# Fitting a helical minibinder to a cyanovirin-N domain

A surface made of strands and loops poses an awkward chemical problem for a helical binder. Its greasy side chains lie among charges and exposed backbone groups, and covering a polar group costs it its hydrogen bonds to water. The site here, on a cyanovirin-N domain-containing protein from Hypocreales, presented just such a mixture.

The target sequence: MKRTTVLIVLIQGALAQIISTCKDFSFDAVTEVLSAECVPSNMVGYVTTALNLNDCFAYTGGQILARTNGNYGQSCEGCHLYIAPDPVYGYPKDTYWMNCTCRGQSAEVAVSLEDTAGSQWVTNQNGHLVC

The starting minibinder, 76 residues long: WNEEDQEILDMLKMLLEKLEKQLKRYEEMLERFKSGKVKVSDEIIRRIEKNIRKLRRIIREVRRMIRELEEEKRRQ

This is the structural model for those sequences.
């Protein structure tokens, strides 16, 4: 008769994606501080949180890359965030990207915030944005 | 052919539309990155290319499932 399709739900990870667990994102391109309201692990309410993205990314080799305390903001300016397809997960999943004007480049330089370098980088851990 | 069967068919069609829209978005992104309009790491390009291939395979399978269900409905 008909095939029974088993839907596998893979949502129960210990870490939550910021695209689905945080809201009211605000980004200050002068300070490089990302702010949001994120759901904590107990799933009750929202936690106000902020993360300086200079602690998360570096500008090297003409690219913005994941790196603890990389201070990309010393070489890049005019950064802005937007939502676009996730580079790691192809099935309809979006994530936040950041584009900047960086030293030595005429084109904008882009990086995805959550899923970069083959792993999760900027995440929500118990209501707090971290990398 | 019953109401549950029709609900499954309708869900697959909605899924296909969403998948096809996502594929177009990936293809447009890849074109911008490969043309140099926006600079990204080579690793990101490789991952987007892999995701496009994966998504194309999924779309083919969903289209097949839809065709099989529509044929079954027509035989009722």
């Amino acid at each position: 008769m008909k095939r029974t399709t088993v839907l596998i739900v893979l949502i129960q990870g210990a870490l939550a994606q910021i695209i689905s667990t945080c809201k009211d994102f605000s980004f200050d391109a002068v300070t490089e501080v990302l702010s949001a309201e994120c759901v904590p692990s107990n799933m009750v309410g929202y936690v106000t949180t902020a993360l300086n993205l200079n602690d998360c990314f570096a500008y090297t080799g003409g690219q913005i890359l994941a790196r603890t305390n990389g201070n990309y903001g010393q070489s890049c300016e005019g950064c802005h965030l937007y939502i676009a397809p996730d580079p790691v997960y192809g099935y309809p999943k979006d994530t936040y990207w950041m584009n900047c004007t960086c030293r030595g480049q005429s084109a904008e330089v882009a990086v995805s915030l959550e899923d970069t370098a083959g792993s999760q980088w900027v995440t929500n851990q118990n209501g707090h944005l971290v990398c | 052919w019953n109401e549950e069967d029709q609900e499954i068919l309708d869900m697959l069609k909605m899924l296909l539309e969403k998948l096809e829209k996502q594929l177009k978005r990936y293809e447009e992104m890849l074109e911008r990155f490969k043309s140099g309009k926006v600079k990204v790491s080579d690793e990101i390009i490789r991952r987007i290319e892999k995701n496009i291939r994966k998504l194309r395979r999924i779309i083919r399978e969903v289209r097949r499932m839809i065709r099989e269900l529509e044929e079954e409905k027509r035989r009722q």

None of these binders was made or tested, so all structures and binding effects are predictions. In the starting model, two helices and their connecting loop met the target. Each step made one swap in the working design, meaning the best design so far.

## Step 1: V40I

V40I, in the binder's loop, was predicted to be damaging. Valine had rested against target Ala110, whereas isoleucine touched target Trp97, and binder Ile44 lost its own contact with that ring. The extra bulk may have displaced a useful neighbor, and Val40 stayed.

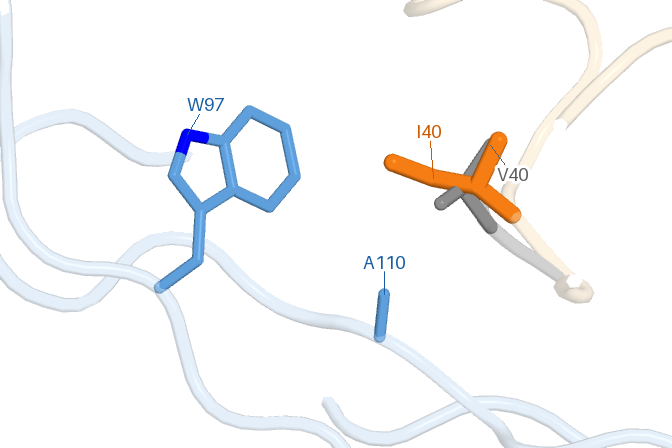
V40I beside target Trp97 and Ala110, with the old side chain gray, the new one orange and target residues blue. Throughout, dashed lines are the polar contacts of just the one model drawn; the text goes by what most predictions agree on, which may be fewer bonds.

## Step 2: D5Y

D5Y, early in the first helix, was predicted to be harmless but brought no gain. Neither side chain held a lasting contact with the target. Although binder Asn51 picked up a hydrogen bond to the backbone of target Tyr89, the swap was left behind.

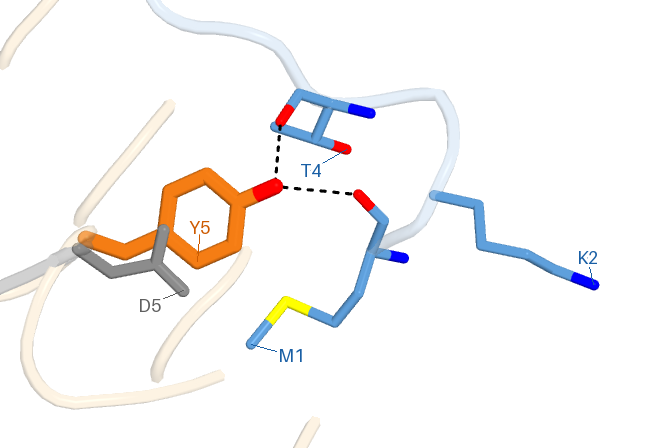
D5Y with target Met1, Lys2 and Thr4.

## Step 3: R25V

The first-helix swap R25V was predicted to destabilize the complex severely. Arginine had lain against target Pro85 and formed a salt bridge with target Asp94. The valine variant could not be placed reliably on the target, plausibly because a short, neutral side chain supplies neither the reach nor the charge. Arg25 remained.

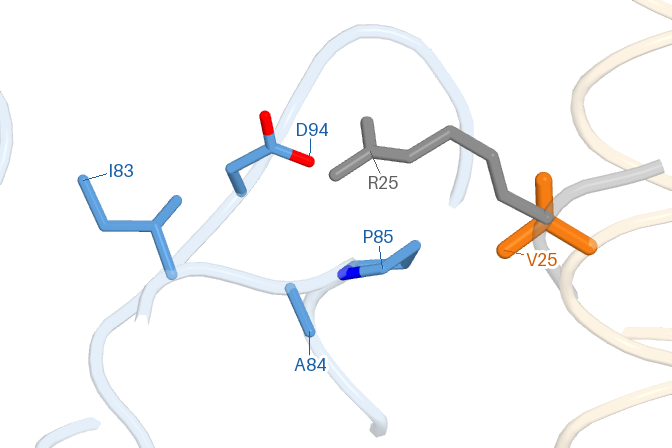
R25V with target Ile83, Ala84, Pro85 and Asp94.

## Step 4: K39I

With K39I in its loop, the binder was predicted to bind better. Lysine had touched target Val109 while its backbone hydrogen-bonded to the backbones of target Glu108 and Ala110. Isoleucine preserved all of this and also met target Gln105 and Ala107, suggesting that a branched hydrocarbon covered the patch more snugly. This became the working design.

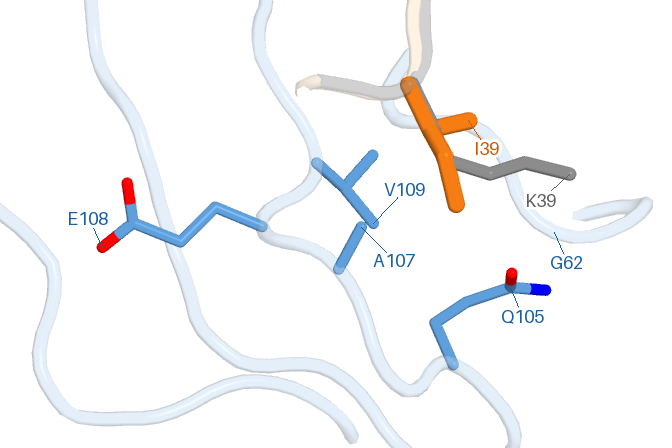
K39I among target Gly62, Gln105, Ala107, Glu108 and Val109.

## Step 5: M29I

M29I, in the first helix, was predicted to be harmful and was dropped. Methionine had spanned target Pro85 and Trp97, but the shorter isoleucine reached only the proline. That loss apparently outweighed new contacts from binder Leu19 to target Tyr91 and from binder Gln22 to the backbone of target Lys93.

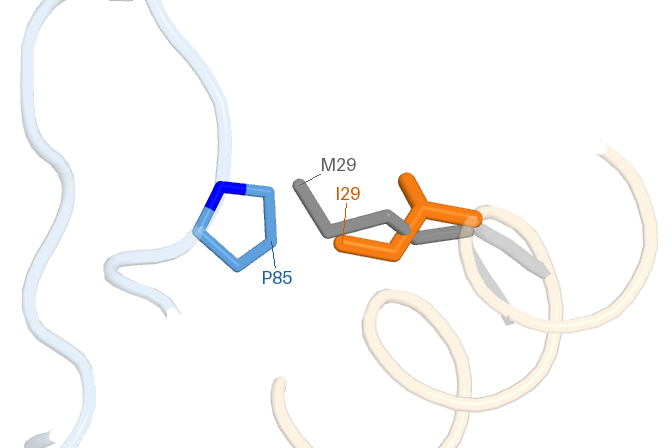
M29I near target Pro85, with the old binder laid onto the new pose.

## Step 6: Q22E

Q22E, also in the first helix, was predicted to leave binding about the same. Glutamine had leaned on target Pro92, while glutamate sat near the like charge of target Asp94. Such a pairing usually repels, though no clear penalty emerged. The swap was not kept.

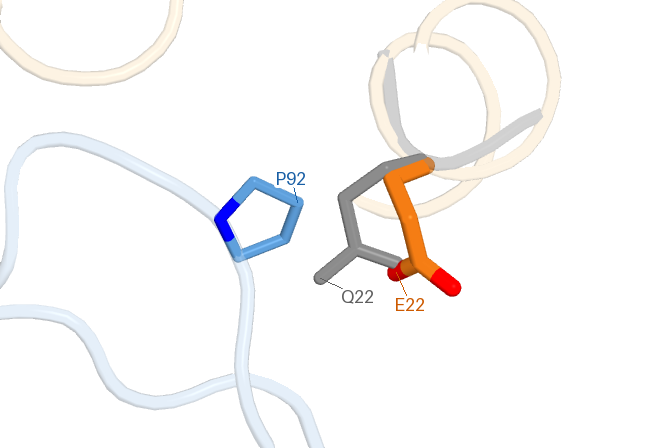
Q22E near target Pro92, with the old binder overlaid on the new pose.

## Step 7: V40T

The loop swap V40T was predicted to be tolerated, without earning a place. Threonine traded valine's packing against target Ala110 for a hydrogen bond to that residue's backbone. Since threonine is about as big as valine and isoleucine is bigger, size may have mattered more here than polarity.

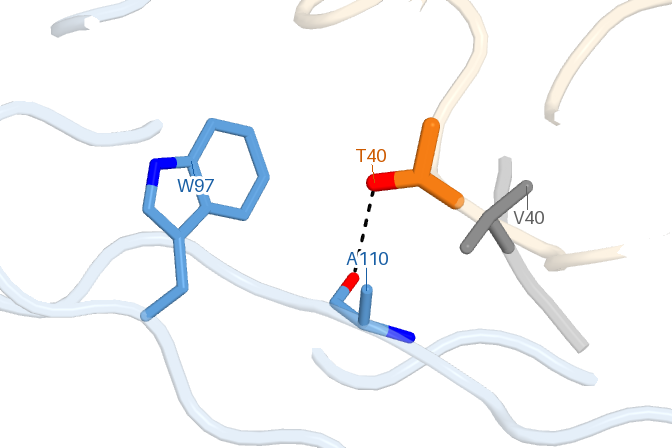
V40T beside target Trp97 and Ala110.

## Step 8: F33M

F33M, late in the first helix, was predicted to be harmless. Methionine maintained phenylalanine's contact with target Trp97, so an aromatic ring did not seem essential. Binder Gln22 also gained a hydrogen bond to the backbone of target Lys93, but with no net benefit, Phe33 stayed.

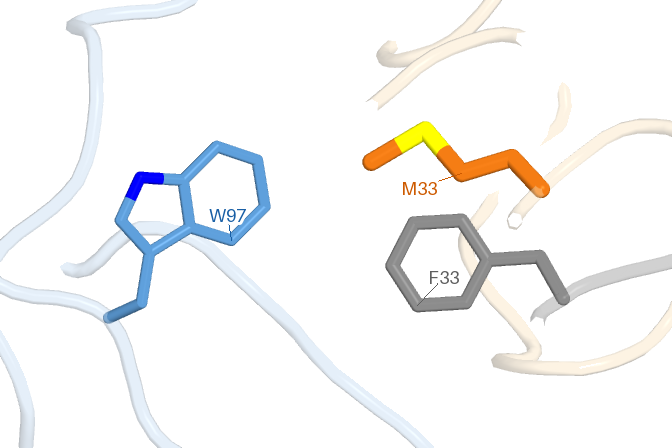
F33M beside target Trp97.

## Step 9: R47L

In the second helix, R47L was predicted to be neutral. Arginine had only grazed target Pro87, Val88 and Ala117, whereas leucine settled against these and target Gly118. The closer packing did not translate into an advantage, and the working design stood.

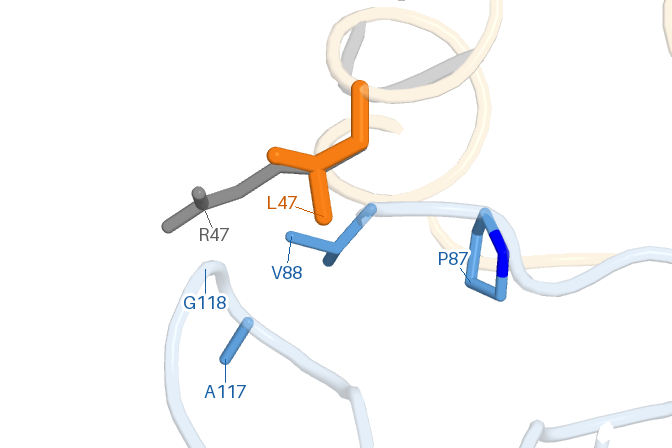
R47L with target Pro87, Val88, Ala117 and Gly118, the old binder overlaid on the new pose.

## Step 10: Q22Y

Q22Y was predicted to stabilize the complex and was carried forward. Where glutamine had touched only target Pro92, tyrosine nestled among target Pro85, Tyr91, Pro92 and Lys93 and hydrogen-bonded to the target backbone at Asp86 and Lys93. Binder Leu19 also reached target Pro92. Aromatic rings pack well against prolines, which may explain the fit.

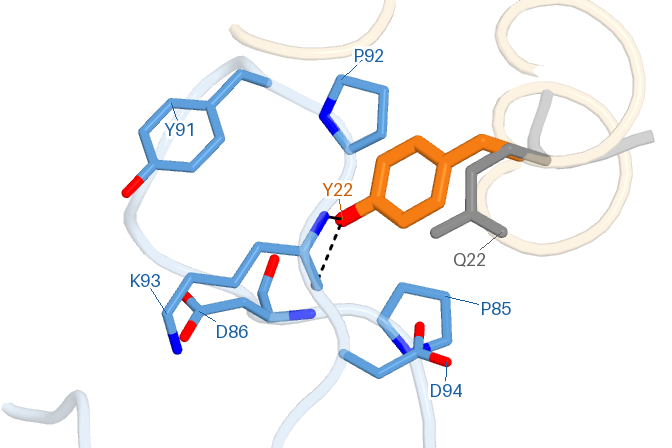
Q22Y among target Pro85, Asp86, Tyr91, Pro92, Lys93 and Asp94.

## Step 11: Y22F

Removing the new hydroxyl with Y22F was predicted to be tolerated. Phenylalanine lost the hydrogen bonds but retained the same packing partners, implying that the ring supplied most of the previous gain. The working design kept tyrosine.

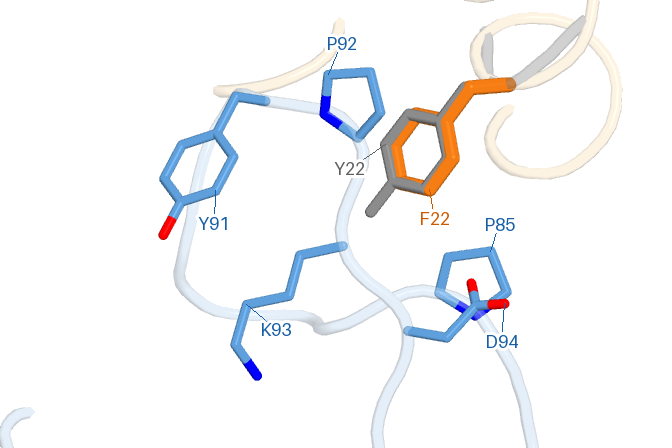
Y22F with target Pro85, Tyr91, Pro92, Lys93 and Asp94, the old binder overlaid on the new pose.

## Step 12: L12A

L12A was predicted to make little difference to binding. Neither leucine nor alanine engaged the target consistently from this part of the first helix, and the swap was set aside.

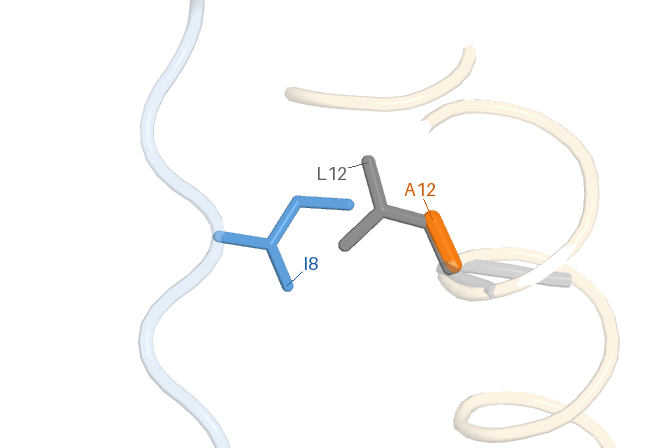
L12A with target Ile8, the old binder overlaid on the new pose.

## Step 13: K54L

The second-helix swap K54L was predicted to be harmless. Lysine and leucine each merely brushed target Gly90, which probably left little surface for a greasier side chain to bury. Lys54 remained.

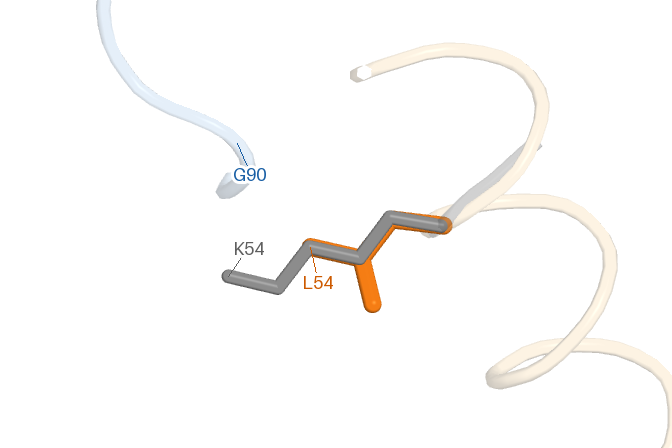
K54L near target Gly90.

## Step 14: R47G

R47G was predicted to be tolerated but was not adopted. Arginine had rested on target Val88 in the working design, while glycine just skimmed target Pro87. Binder Tyr22 gained a hydrogen bond to target Asp94, and binder Asn51 exchanged one backbone partner, target Val88, for Asp86. As with leucine, the result suggested that this side chain contributed little.

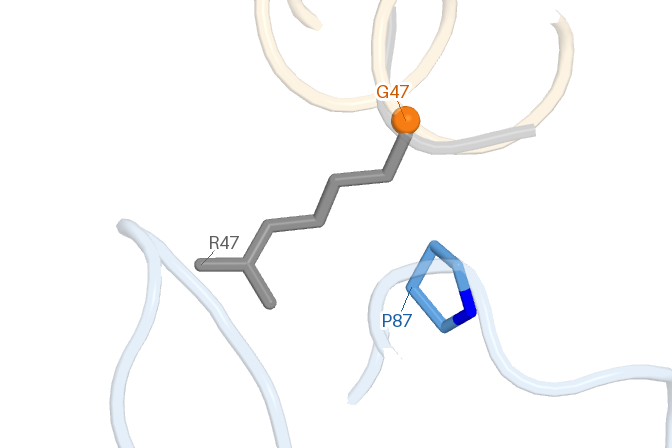
R47G near target Pro87, with the old binder overlaid on the new pose.

## Step 15: K54T

With K54T, the binder was predicted to bind about as well as before. Lysine's glancing contact with target Gly90 disappeared at no evident cost, consistent with a position on the rim of the interface. The working design was unchanged.

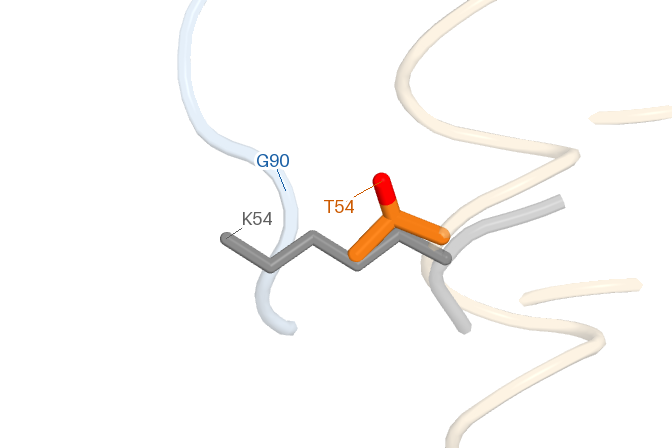
K54T with target Gly90.

## Step 16: I58K

I58K, farther along the second helix, was predicted to be advantageous and joined the working design. Neither residue had a stable target contact, so direct interactions did not explain the gain. Elsewhere, binder Leu19 moved from target Pro92 to Tyr91, binder Tyr22 added packing and a backbone hydrogen bond at target Gly90, and binder Asn51 lost its bond to the backbone of target Tyr89. The helices may have settled a little differently.

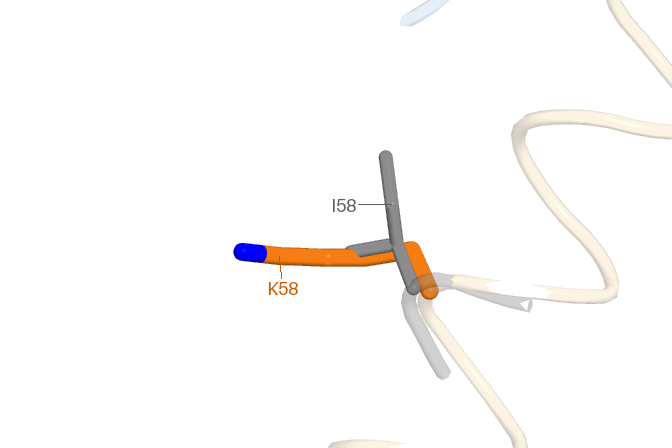
I58K, with no target residue close enough to be drawn.

## Step 17: F33A

F33A was predicted to be highly damaging and was discarded. Alanine lost phenylalanine's contact with target Trp97. Binder Tyr22 also let go of target Gly90 and the Asp86 backbone, although it gained a hydrogen bond to target Asp94 and binder Leu15 met target Tyr91. Because methionine had been tolerated, the likely requirement was a nonpolar side chain long enough to reach the tryptophan.

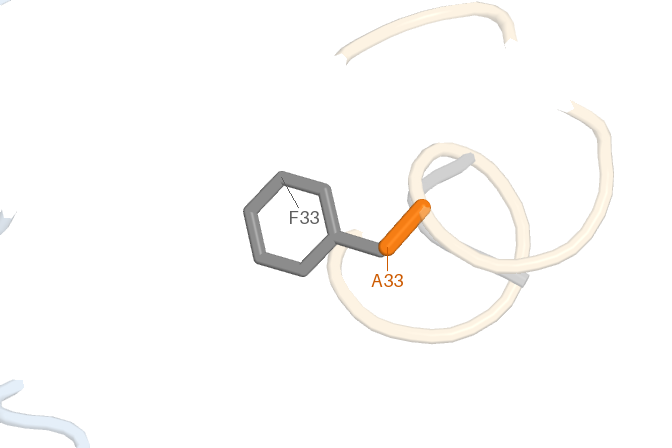
F33A, with the old binder overlaid on the new pose and no target residue close enough to be drawn.

## Step 18: N51Q

N51Q, in the second helix, was predicted to be neutral. Asparagine had hydrogen-bonded to the target backbone at Pro87 and Val88. The longer glutamine held only the Val88 bond and still touched target Gly90. Binder Met29 gained contact with target Ala84, while binder Tyr22 lost bonds to the target backbone at Asp86, Gly90 and Tyr91. Asn51 stayed.

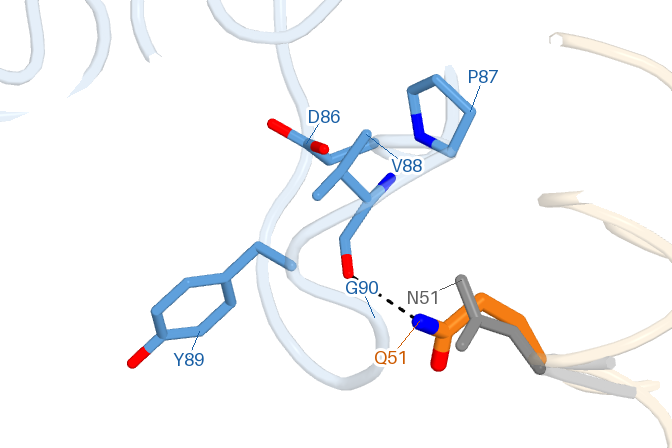
N51Q beside target Asp86, Pro87, Val88, Tyr89 and Gly90.

## The final design

The best design overall came from step 16 and carried Q22Y/K39I/I58K. It was predicted to bind far better than the starting binder, with a confidently modelled interface.

Its sequence: WNEEDQEILDMLKMLLEKLEKYLKRYEEMLERFKSGKVIVSDEIIRRIEKNIRKLRRKIREVRRMIRELEEEKRRQ

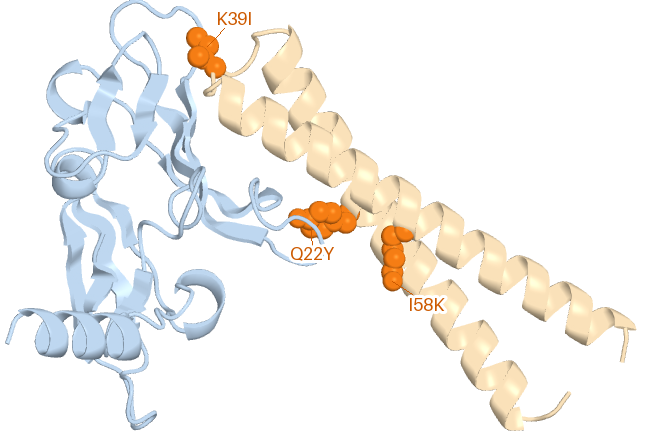
The final complex, with the target pale blue, the binder pale orange and the Q22Y/K39I/I58K side chains as orange spheres.

## What this target wants from a binder

Along the target's proline-rich stretch from Pro85 to Asp94, the predictions favored an aromatic ring at binder position 22, with the hydroxyl optional, and arginine at 25 to pair with Asp94. Binder Tyr26 and Asn51 hydrogen-bonded to this stretch's backbone, although the former was never varied and the latter could be glutamine.

Around target Trp97, they favored long nonpolar side chains: methionine at binder position 29 and phenylalanine or methionine at 33. The binder's loop did best with isoleucine at 39, its backbone paired with the target's, and a compact valine or threonine at 40. Lysine at binder position 58 was predicted to help, apparently indirectly, while positions 5, 12, 47 and 54 were indifferent to the swaps tried.

The changes to avoid, according to the predictions, were trading binder Arg25 for a short neutral residue, adding bulk at position 40, and shortening the side chains at 29 or 33 until they no longer reached the target's tryptophan.